The target is a DUF35 domain-containing protein from Alphaproteobacteria.

Target sequence: MNHHMRLKYTLPEGDLMHYFAALHRGDALASECSSCGDVAYPARVLCRICGSESVGWVNLSGKATVVQRVDGRNSSYALVRFTGADTLSTVALINPSSQVSTGQLSMPPADRPGLWLTLDKILKEDAHV

Starting nanobody binder, numbered sequentially along the chain: EVQLVESGGGLVQPGGSLRLSCAASGFTYRMRRMSWVRQAPGKGLEWIGRIYLYGDTEYNPSLQSLVTISRDNSKNTLYLQMNSLRAEDTATYYCARDRISSTLSALYWGQGTTVTVSS

Structure prediction before any mutation:
């Protein structure tokens, strides 16, 4: 079966269906090249380094470290490294008021596809600063 | 061809420190996640840790207080700094091209360098 009845959209039959299903659950399903070991997130069906089609799946924790952040008028996003991935990812930020540089992959908001990151909370030990 | 050559092993006293090196060639070193693995005499392989192309590191929790992994991309060289060495750290140490799905099934291994911790 290469096709499906979509309620609001058409989903092509393909390897990336598993990636998108995982993403909608908030799970970081990455691709790992069987030939060279490169781990890509978002997942790829071809290795970005060697071009191999022999790509497997690996579950990452969803933890990420912010490399660079951009705050616009109505939106904030960041370039991040997901733990276990060799690629960088652009994510939207759930909680842009946070200044913490680590976070967790989040389930996307309703009808807002893409990668969303919730920045970690600062432990509330000393609130005067 | 991919080559990984470890060096810096030898005899060290308990409590001492040692820095191991791994020279890499035959691939684009700066684009690769790298790891260290060791094997004590008569024991299985034990993963030490990894370093990403951007310099972030992850360690085996049982070893994280004893080791530091670093890299010098300009020299295509991977390092393992070990401190407060104990007799149980006696092992052959290997650098490897890391694999996330299986930490002990690296695609390429060096020949290893032997560290002996003994008084």
């Amino acid at each position: 079966m290469n096709h499906h009845m979509r309620l609001k959209y058409t989903l092509p039959e393909g390897d990336l269906m598993h990636y998108f299903a995982a993403l909608h659950r908030g799970d970081a399903l990455a691709s790992e090249c069987s030939s060279c070991g490169d781990v890509a997130y978002p997942a790829r069906v071809l290795c970005r380094i060697c071009g191999s089609e022999s790509v497997g799946w690996v579950n990452l924790s969803g933890k990420a470290t912010v490399v660079q952040r951009v705050d616009g008028r109505n939106s904030s996003y960041a370039l991040v490294r997901f733990t276990g991935a060799d690629t960088l990812s652009t994510v939207a930020l759930i909680n842009p008021s946070s200044q913490v540089s680590t976070g967790q992959l989040s389930m996307p908001p309703a009808d807002r596809p893409g990668l969303w990151l919730t920045l970690d909370k600062i432990l509330k030990e000393d609130a005067h600063v | 061809e991919v080559q990984l050559v470890e060096s810096g092993g030898g005899l060290v006293q308990p409590g001492g420190s040692l820095r191991l090196s791994c020279a890499a060639s035959g691939f684009t070193y700066r684009m690769r996640r790298m790891s260290w693995v060791r094997q004590a005499p008569g024991k299985g392989l034990e993963w030490i840790g990894r370093i990403y192309l951007y310099g972030d590191t992850e360690y085996n929790p049982s070893l994280q207080s004893l080791v530091t992994i670093s890299r010098d991309n300009s020299k295509n060289t991977l390092y393992l700094q070990m401190n407060s060495l104990r007799a149980e750290d006696t092992a052959t140490y290997y650098c490897a091209r890391d694999r996330i799905s299986s930490t002990l099934s690296a695609l390429y291994w060096g020949q290893g360098t032997t560290v002996t911790v003994s008084s």

All structures and effects on binding described here are computed predictions, not measurements.

## Variant 1

What does Y to W at position 52, in the binder's CDR2, do?

Result: The edit is predicted to be severely damaging. Y52 rests against target G84 and hydrogen-bonds to its backbone, whereas the variant has no reliable placement. The larger ring may not fit so close to the target's main chain. The start remains the running best.

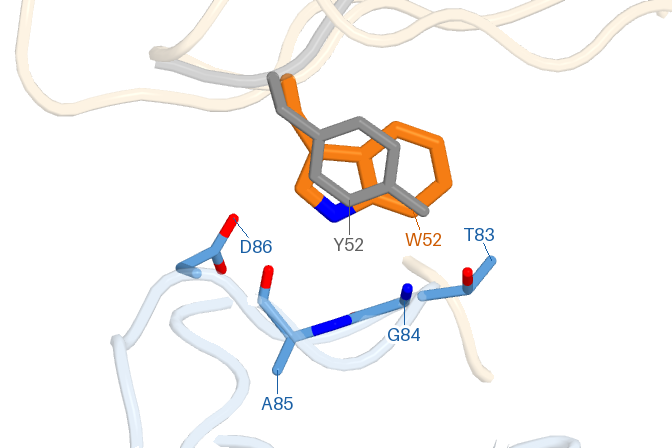
Y to W at position 52 near target G84 and A85, with the old side chain gray, the new one orange and target residues blue. Only one of the repeated predictions is pictured each time, with dashes for its possible hydrogen bonds; the text goes by what most predictions agree on, which may be fewer bonds.

## Variant 2

How do R to P at position 33 (CDR1) and Y to T at position 54 (CDR2) fare together?

Result: The modelled interaction gets much weaker, and neither edit is kept. R33 forms a salt bridge with target D86 and a hydrogen bond to the target's G37 backbone, while Y54 lies against target R81 and L88. No dependable complex emerges, and losing either the charge or the ring could be responsible.

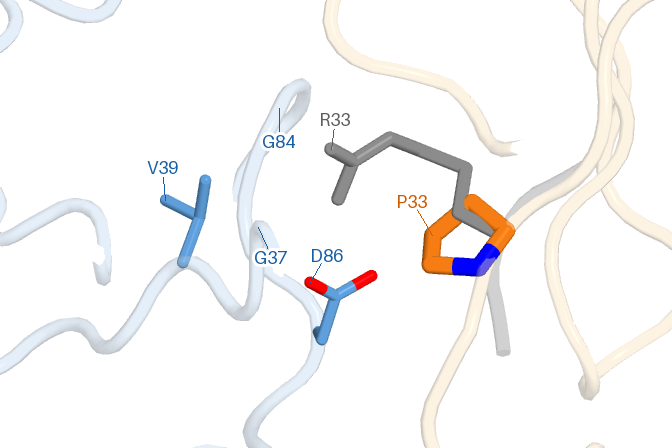
R to P at position 33, overlaid on the earlier pose, near target G37 and D86.

## Variant 3

What follows from R to S at position 30, in CDR1?

Result: This is predicted to boost binding, and S30 joins the running best. Neither side chain touches the target consistently, and binder Y54 loses its packing against target L88, so the contacts do not explain the gain.

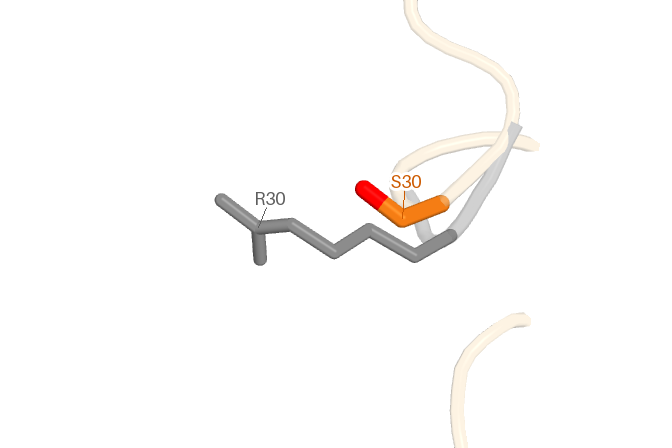
R to S at position 30, with no target residue close enough to draw.

## Variant 4

What happens with D to E at position 56 (CDR2) plus S to W at position 101 (CDR3)?

Result: The pair is predicted to diminish binding sharply and is dropped. D56 makes a salt bridge with target R81, and S101 hydrogen-bonds to target E32 through both backbone and side chain. The variant cannot be placed with confidence. Replacing a small hydroxyl side chain with a bulky ring is a plausible cause, but the edits are not separated here.

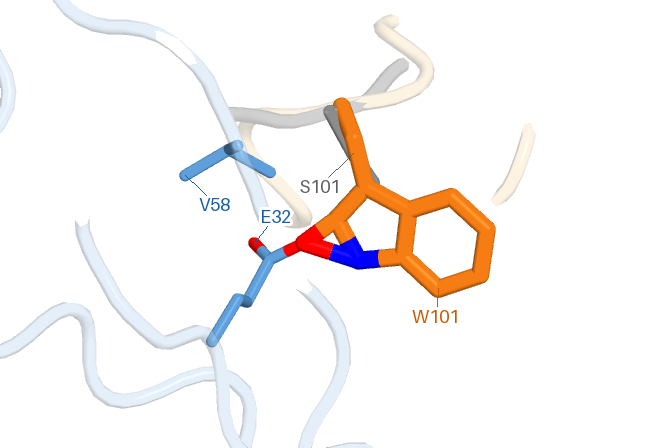
S to W at position 101 beside target E32 and V58.

## Variant 5

How does M to I at position 31, in CDR1, affect the design?

Result: It is predicted to be advantageous and is carried forward. M31 only grazes target R48 and I49, whereas I31 packs against I49. The branched, less flexible side chain probably makes a steadier hydrophobic partner for this loop residue. Binder R32 also gains a hydrogen bond to the target's C36 backbone, although Y52 loses its packing against target A85.

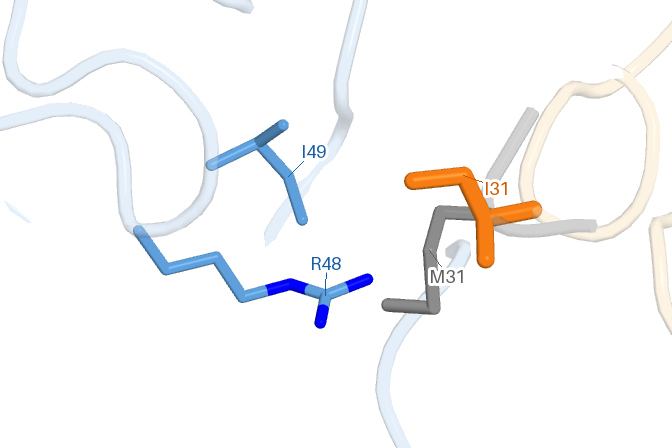
M to I at position 31 beside target R48 and I49.

## Variant 6

What comes of two CDR3 edits, R to N at position 99 and I to L at position 100?

Result: The modelled interaction gets far weaker, so the running best stands. R99 brushes target E32 and S34, and N99 brushes only E32. Like I100, L100 packs against target V39, V58 and G84 and keeps a backbone hydrogen bond to E32. Binder Y54 trades its hydrogen bond to target A85 for contact with L88. These small shifts do not explain so large a loss.

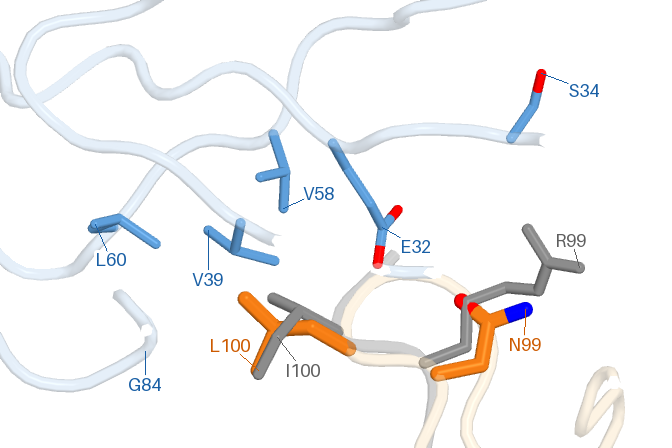
I to L at position 100 and R to N at position 99 near target E32, S34, V39 and V58.

## Variant 7

What is the effect of D to K at position 56?

Result: It is predicted to be highly damaging and is not kept. In the running best, D56 lightly touches target R81. Lysine would put like charges together, and that repulsion may be why the variant has no trustworthy pose.

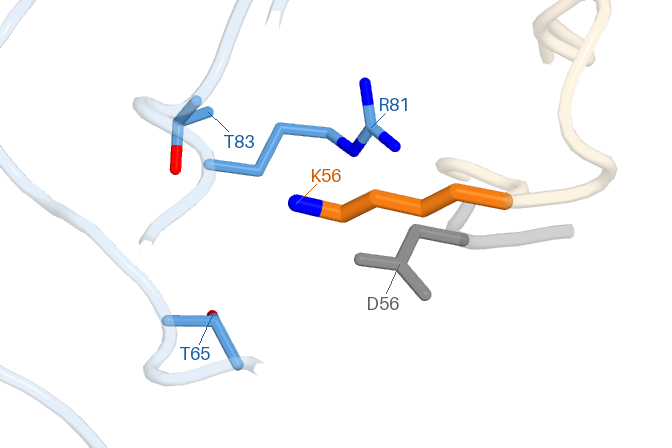
D to K at position 56 near target T65, R81 and T83.

## Variant 8

How does the binder respond to Y to V at position 52?

Result: Valine is predicted to diminish binding greatly, so Y52 stays. The variant's position on the target is uncertain. A short, nonpolar side chain presumably cannot replace tyrosine's packing and hydrogen bond at target G84.

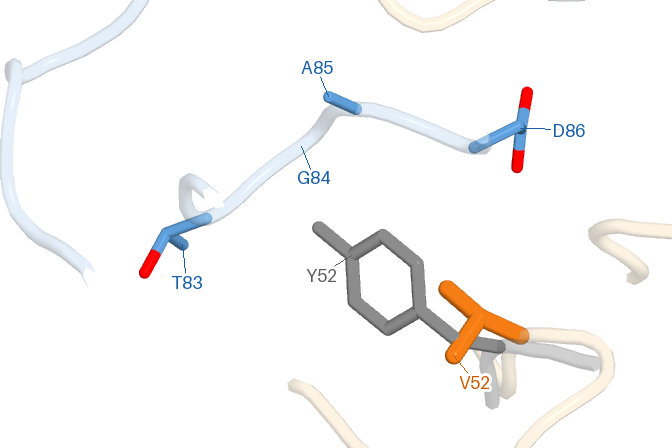
Y to V at position 52 near target G84 and A85.

## Variant 9

What does D to E at position 56 do alone?

Result: It is predicted to be tolerated, with no clear change, and the running best keeps D56. The longer E56 turns a glancing contact with target R81 into a salt bridge, without evident benefit. This points to W101 as the likelier problem in variant 4, although that variant lacks I31.

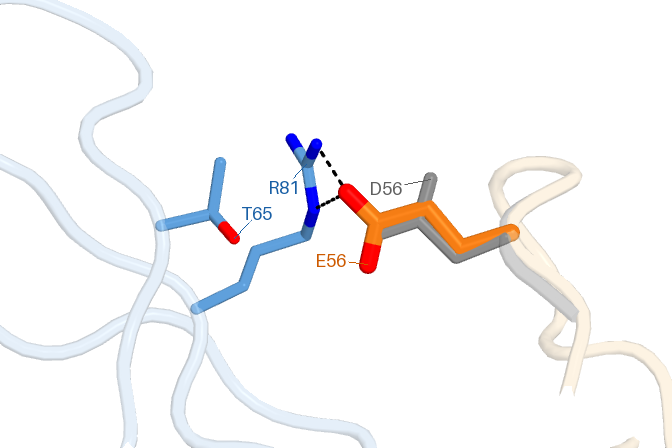
D to E at position 56 near target T65 and R81.

## Variant 10

What if Y to E at position 54 accompanies D to Y at position 56?

Result: The modelled interaction gets weaker, and both edits are dropped. Ring and acid exchange places: both touch target R81, and E54 forms a salt bridge with it. However, Y54's hydrogen bond to the target's A85 backbone disappears, as do binder R32's hydrogen bond to target C36 and binder L53's packing against target D86. The new charge pair apparently does not offset these losses.

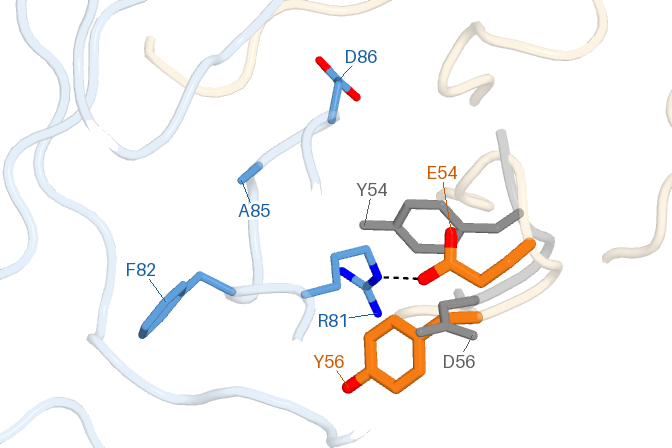
Y to E at position 54 and D to Y at position 56 near target R81, A85 and D86.

## Variant 11

How does R to Y at position 32, in CDR1, fare?

Result: It is predicted to be damaging, so R32 stays. Arginine lies against target C36 and hydrogen-bonds to its backbone, while tyrosine only skims target C36 and I49. A rigid ring seems less able to follow this loop, and a new salt bridge between binder R99 and target E32 does not compensate.

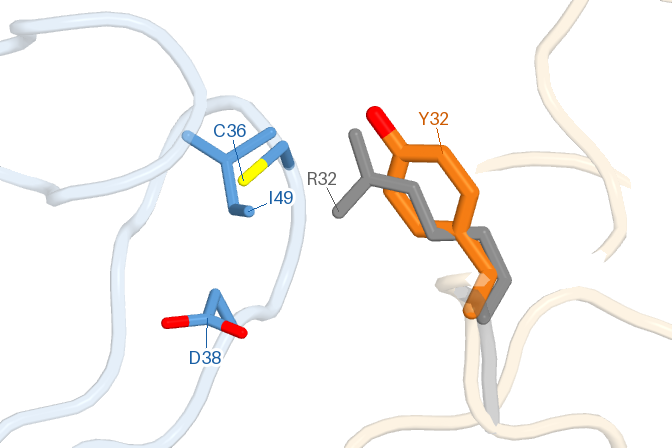
R to Y at position 32 near target C36, D38 and I49.

## Variant 12

What follows from Y to R at position 54?

Result: The edit is predicted to diminish binding severely and is discarded. Y54 leans on target R81 and hydrogen-bonds to the target's A85 backbone. The variant finds no convincing placement, possibly because its arginine repels R81.

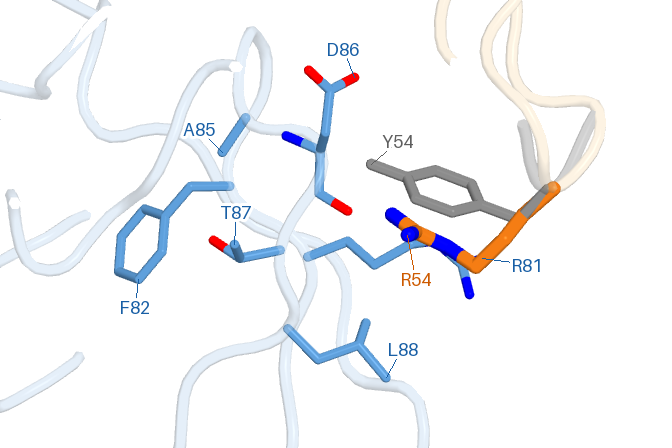
Y to R at position 54, overlaid on the earlier pose, near target R81, A85 and L88.

## Variant 13

What happens with Y to F at position 54 plus T to P at position 103, in CDR3?

Result: The modelled interaction gets stronger, and both edits enter the running best. Lacking the hydroxyl, F54 gives up the hydrogen bond to target A85 but packs against target L88 as well as R81. Packing also appears between binder R33 and target D86, binder Y52 and target A85, and binder D56 and target R81. Neither T103 nor P103 makes a lasting contact, though proline might stiffen CDR3. Either edit could supply the gain.

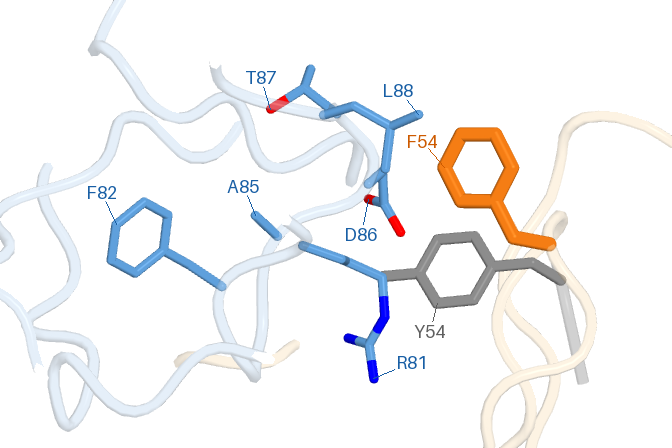
Y to F at position 54 near target R81, A85 and L88.

## Variant 14

How do R to K at position 32 and L to R at position 107, in CDR3, act together?

Result: They are predicted to be very damaging, and neither is kept. R32 and L107 both sit against target C36, and the variant has no reliable pose. A charge in place of leucine may spoil that nonpolar contact, but the shorter lysine could also contribute.

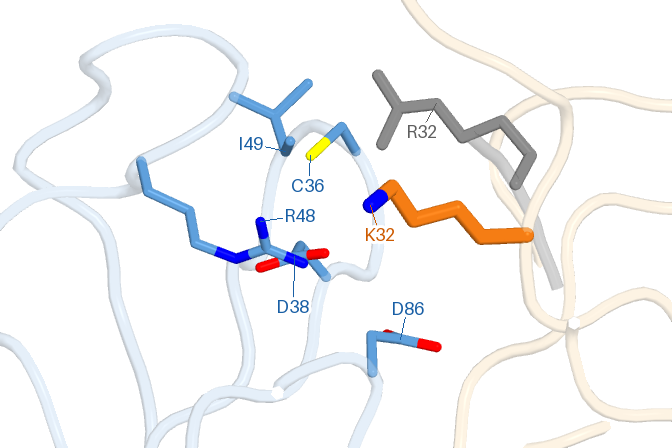
R to K at position 32 near target C36, D38 and I49.

## Variant 15

What is the effect of Y to R at position 52?

Result: The modelled interaction gets much weaker, leaving the running best unchanged. Y52 now contacts target R81, G84 and A85 and retains its hydrogen bond to the G84 backbone. Arginine yields no dependable complex, perhaps because it removes the ring and brings positive charge near R81.

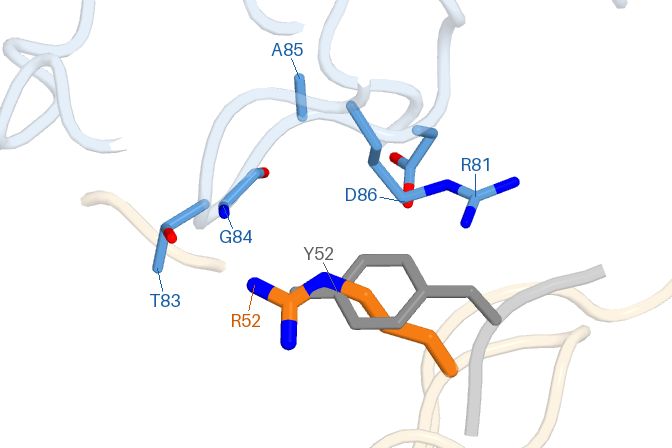
Y to R at position 52 near target R81, G84 and A85.

## Variant 16

What comes of Y to G at position 52?

Result: Glycine is predicted to diminish binding and is not adopted. G52 has no persistent target contact, and packing is also lost between binder R33 and target D86, and between binder I100 and target G84. The penalty is milder than with W, V or R, suggesting that a gap disrupts this site less than an ill-fitting side chain.

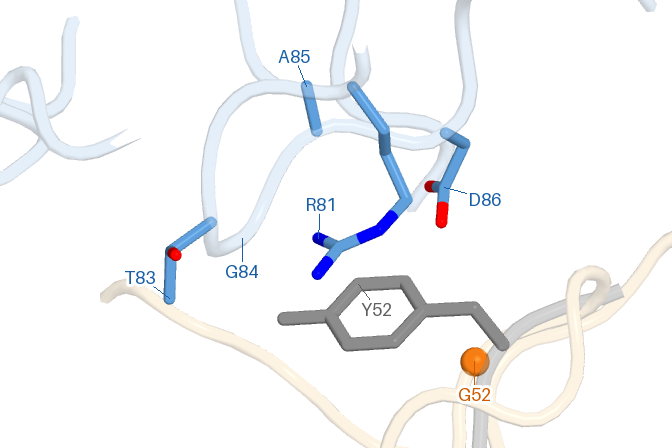
Y to G at position 52 near target R81, G84 and A85.

## Variant 17

How does S to D at position 101 affect the design?

Result: It is predicted to be damaging, so S101 stays. D101 still touches target V58 but loses both the backbone and side-chain hydrogen bonds to target E32. Aspartate lacks serine's hydroxyl donor and probably repels the glutamate.

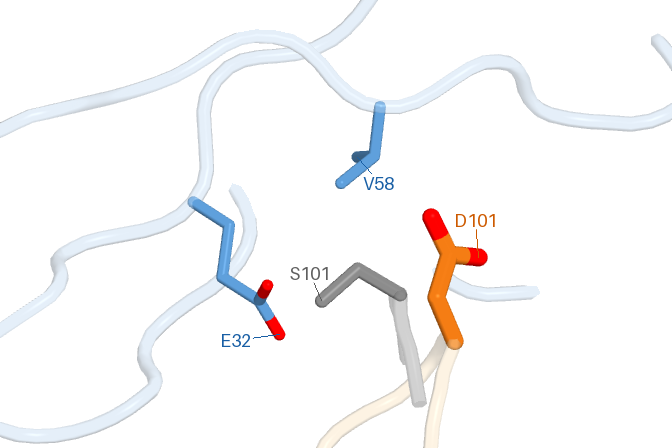
S to D at position 101 beside target E32 and V58.

## Variant 18

What happens when R to Y at position 32 is combined with Y to W at position 52?

Result: The modelled interaction gets far weaker, and the pair is dropped. Y32 merely grazes target C36 and I49. W52 lies against target G84 and D86, with its hydrogen bond shifted from the G84 backbone to that of A85. Binder F54 and L107 gain contacts with target D86 and S35, respectively, but binder R33 and D56 lose packing and R97 loses its hydrogen bond to target C36. Each edit is also unfavorable alone in an earlier design.

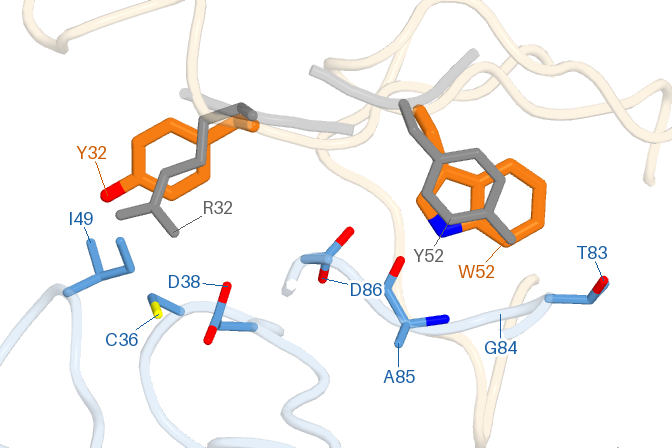
Y to W at position 52 and R to Y at position 32 near target C36, I49, G84, A85 and D86.

## The overall best

Variant 13 is the overall best and is predicted to bind far better than the start. It carries R to S at position 30, M to I at position 31, Y to F at position 54 and T to P at position 103, and its interface is modelled with confidence.

Final sequence: EVQLVESGGGLVQPGGSLRLSCAASGFTYSIRRMSWVRQAPGKGLEWIGRIYLFGDTEYNPSLQSLVTISRDNSKNTLYLQMNSLRAEDTATYYCARDRISSPLSALYWGQGTTVTVSS

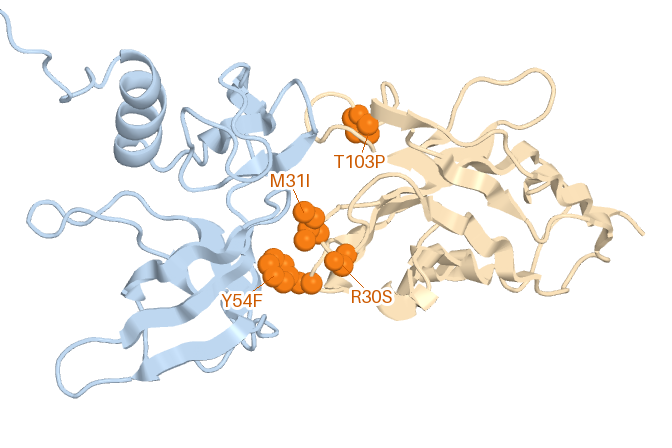
The whole final complex, with the target pale blue, the binder pale orange and side chains that differ from the start as orange spheres.

## What this target wants

In CDR2, the predictions favor tyrosine at position 52 against target G84, leucine at 53 against target D86, an aromatic ring at 54 against target R81 and L88, and either acidic residue at 56 beside R81.

In CDR1, they favor isoleucine at 31 against target I49, arginine at 32 against target C36, and arginine at 33 paired with target D86. In CDR3, the best model places I100 against target V39 and V58, the small donor S101 at target E32, and R97 and L107 at target C36. Support for positions 33, 100 and 107 comes only from contacts and paired edits, and for 53 and 97 from contacts alone.

The predictions disfavor every tested replacement of Y52, positive charge near target R81, tyrosine at 32, and an acid or probably a bulky ring at 101.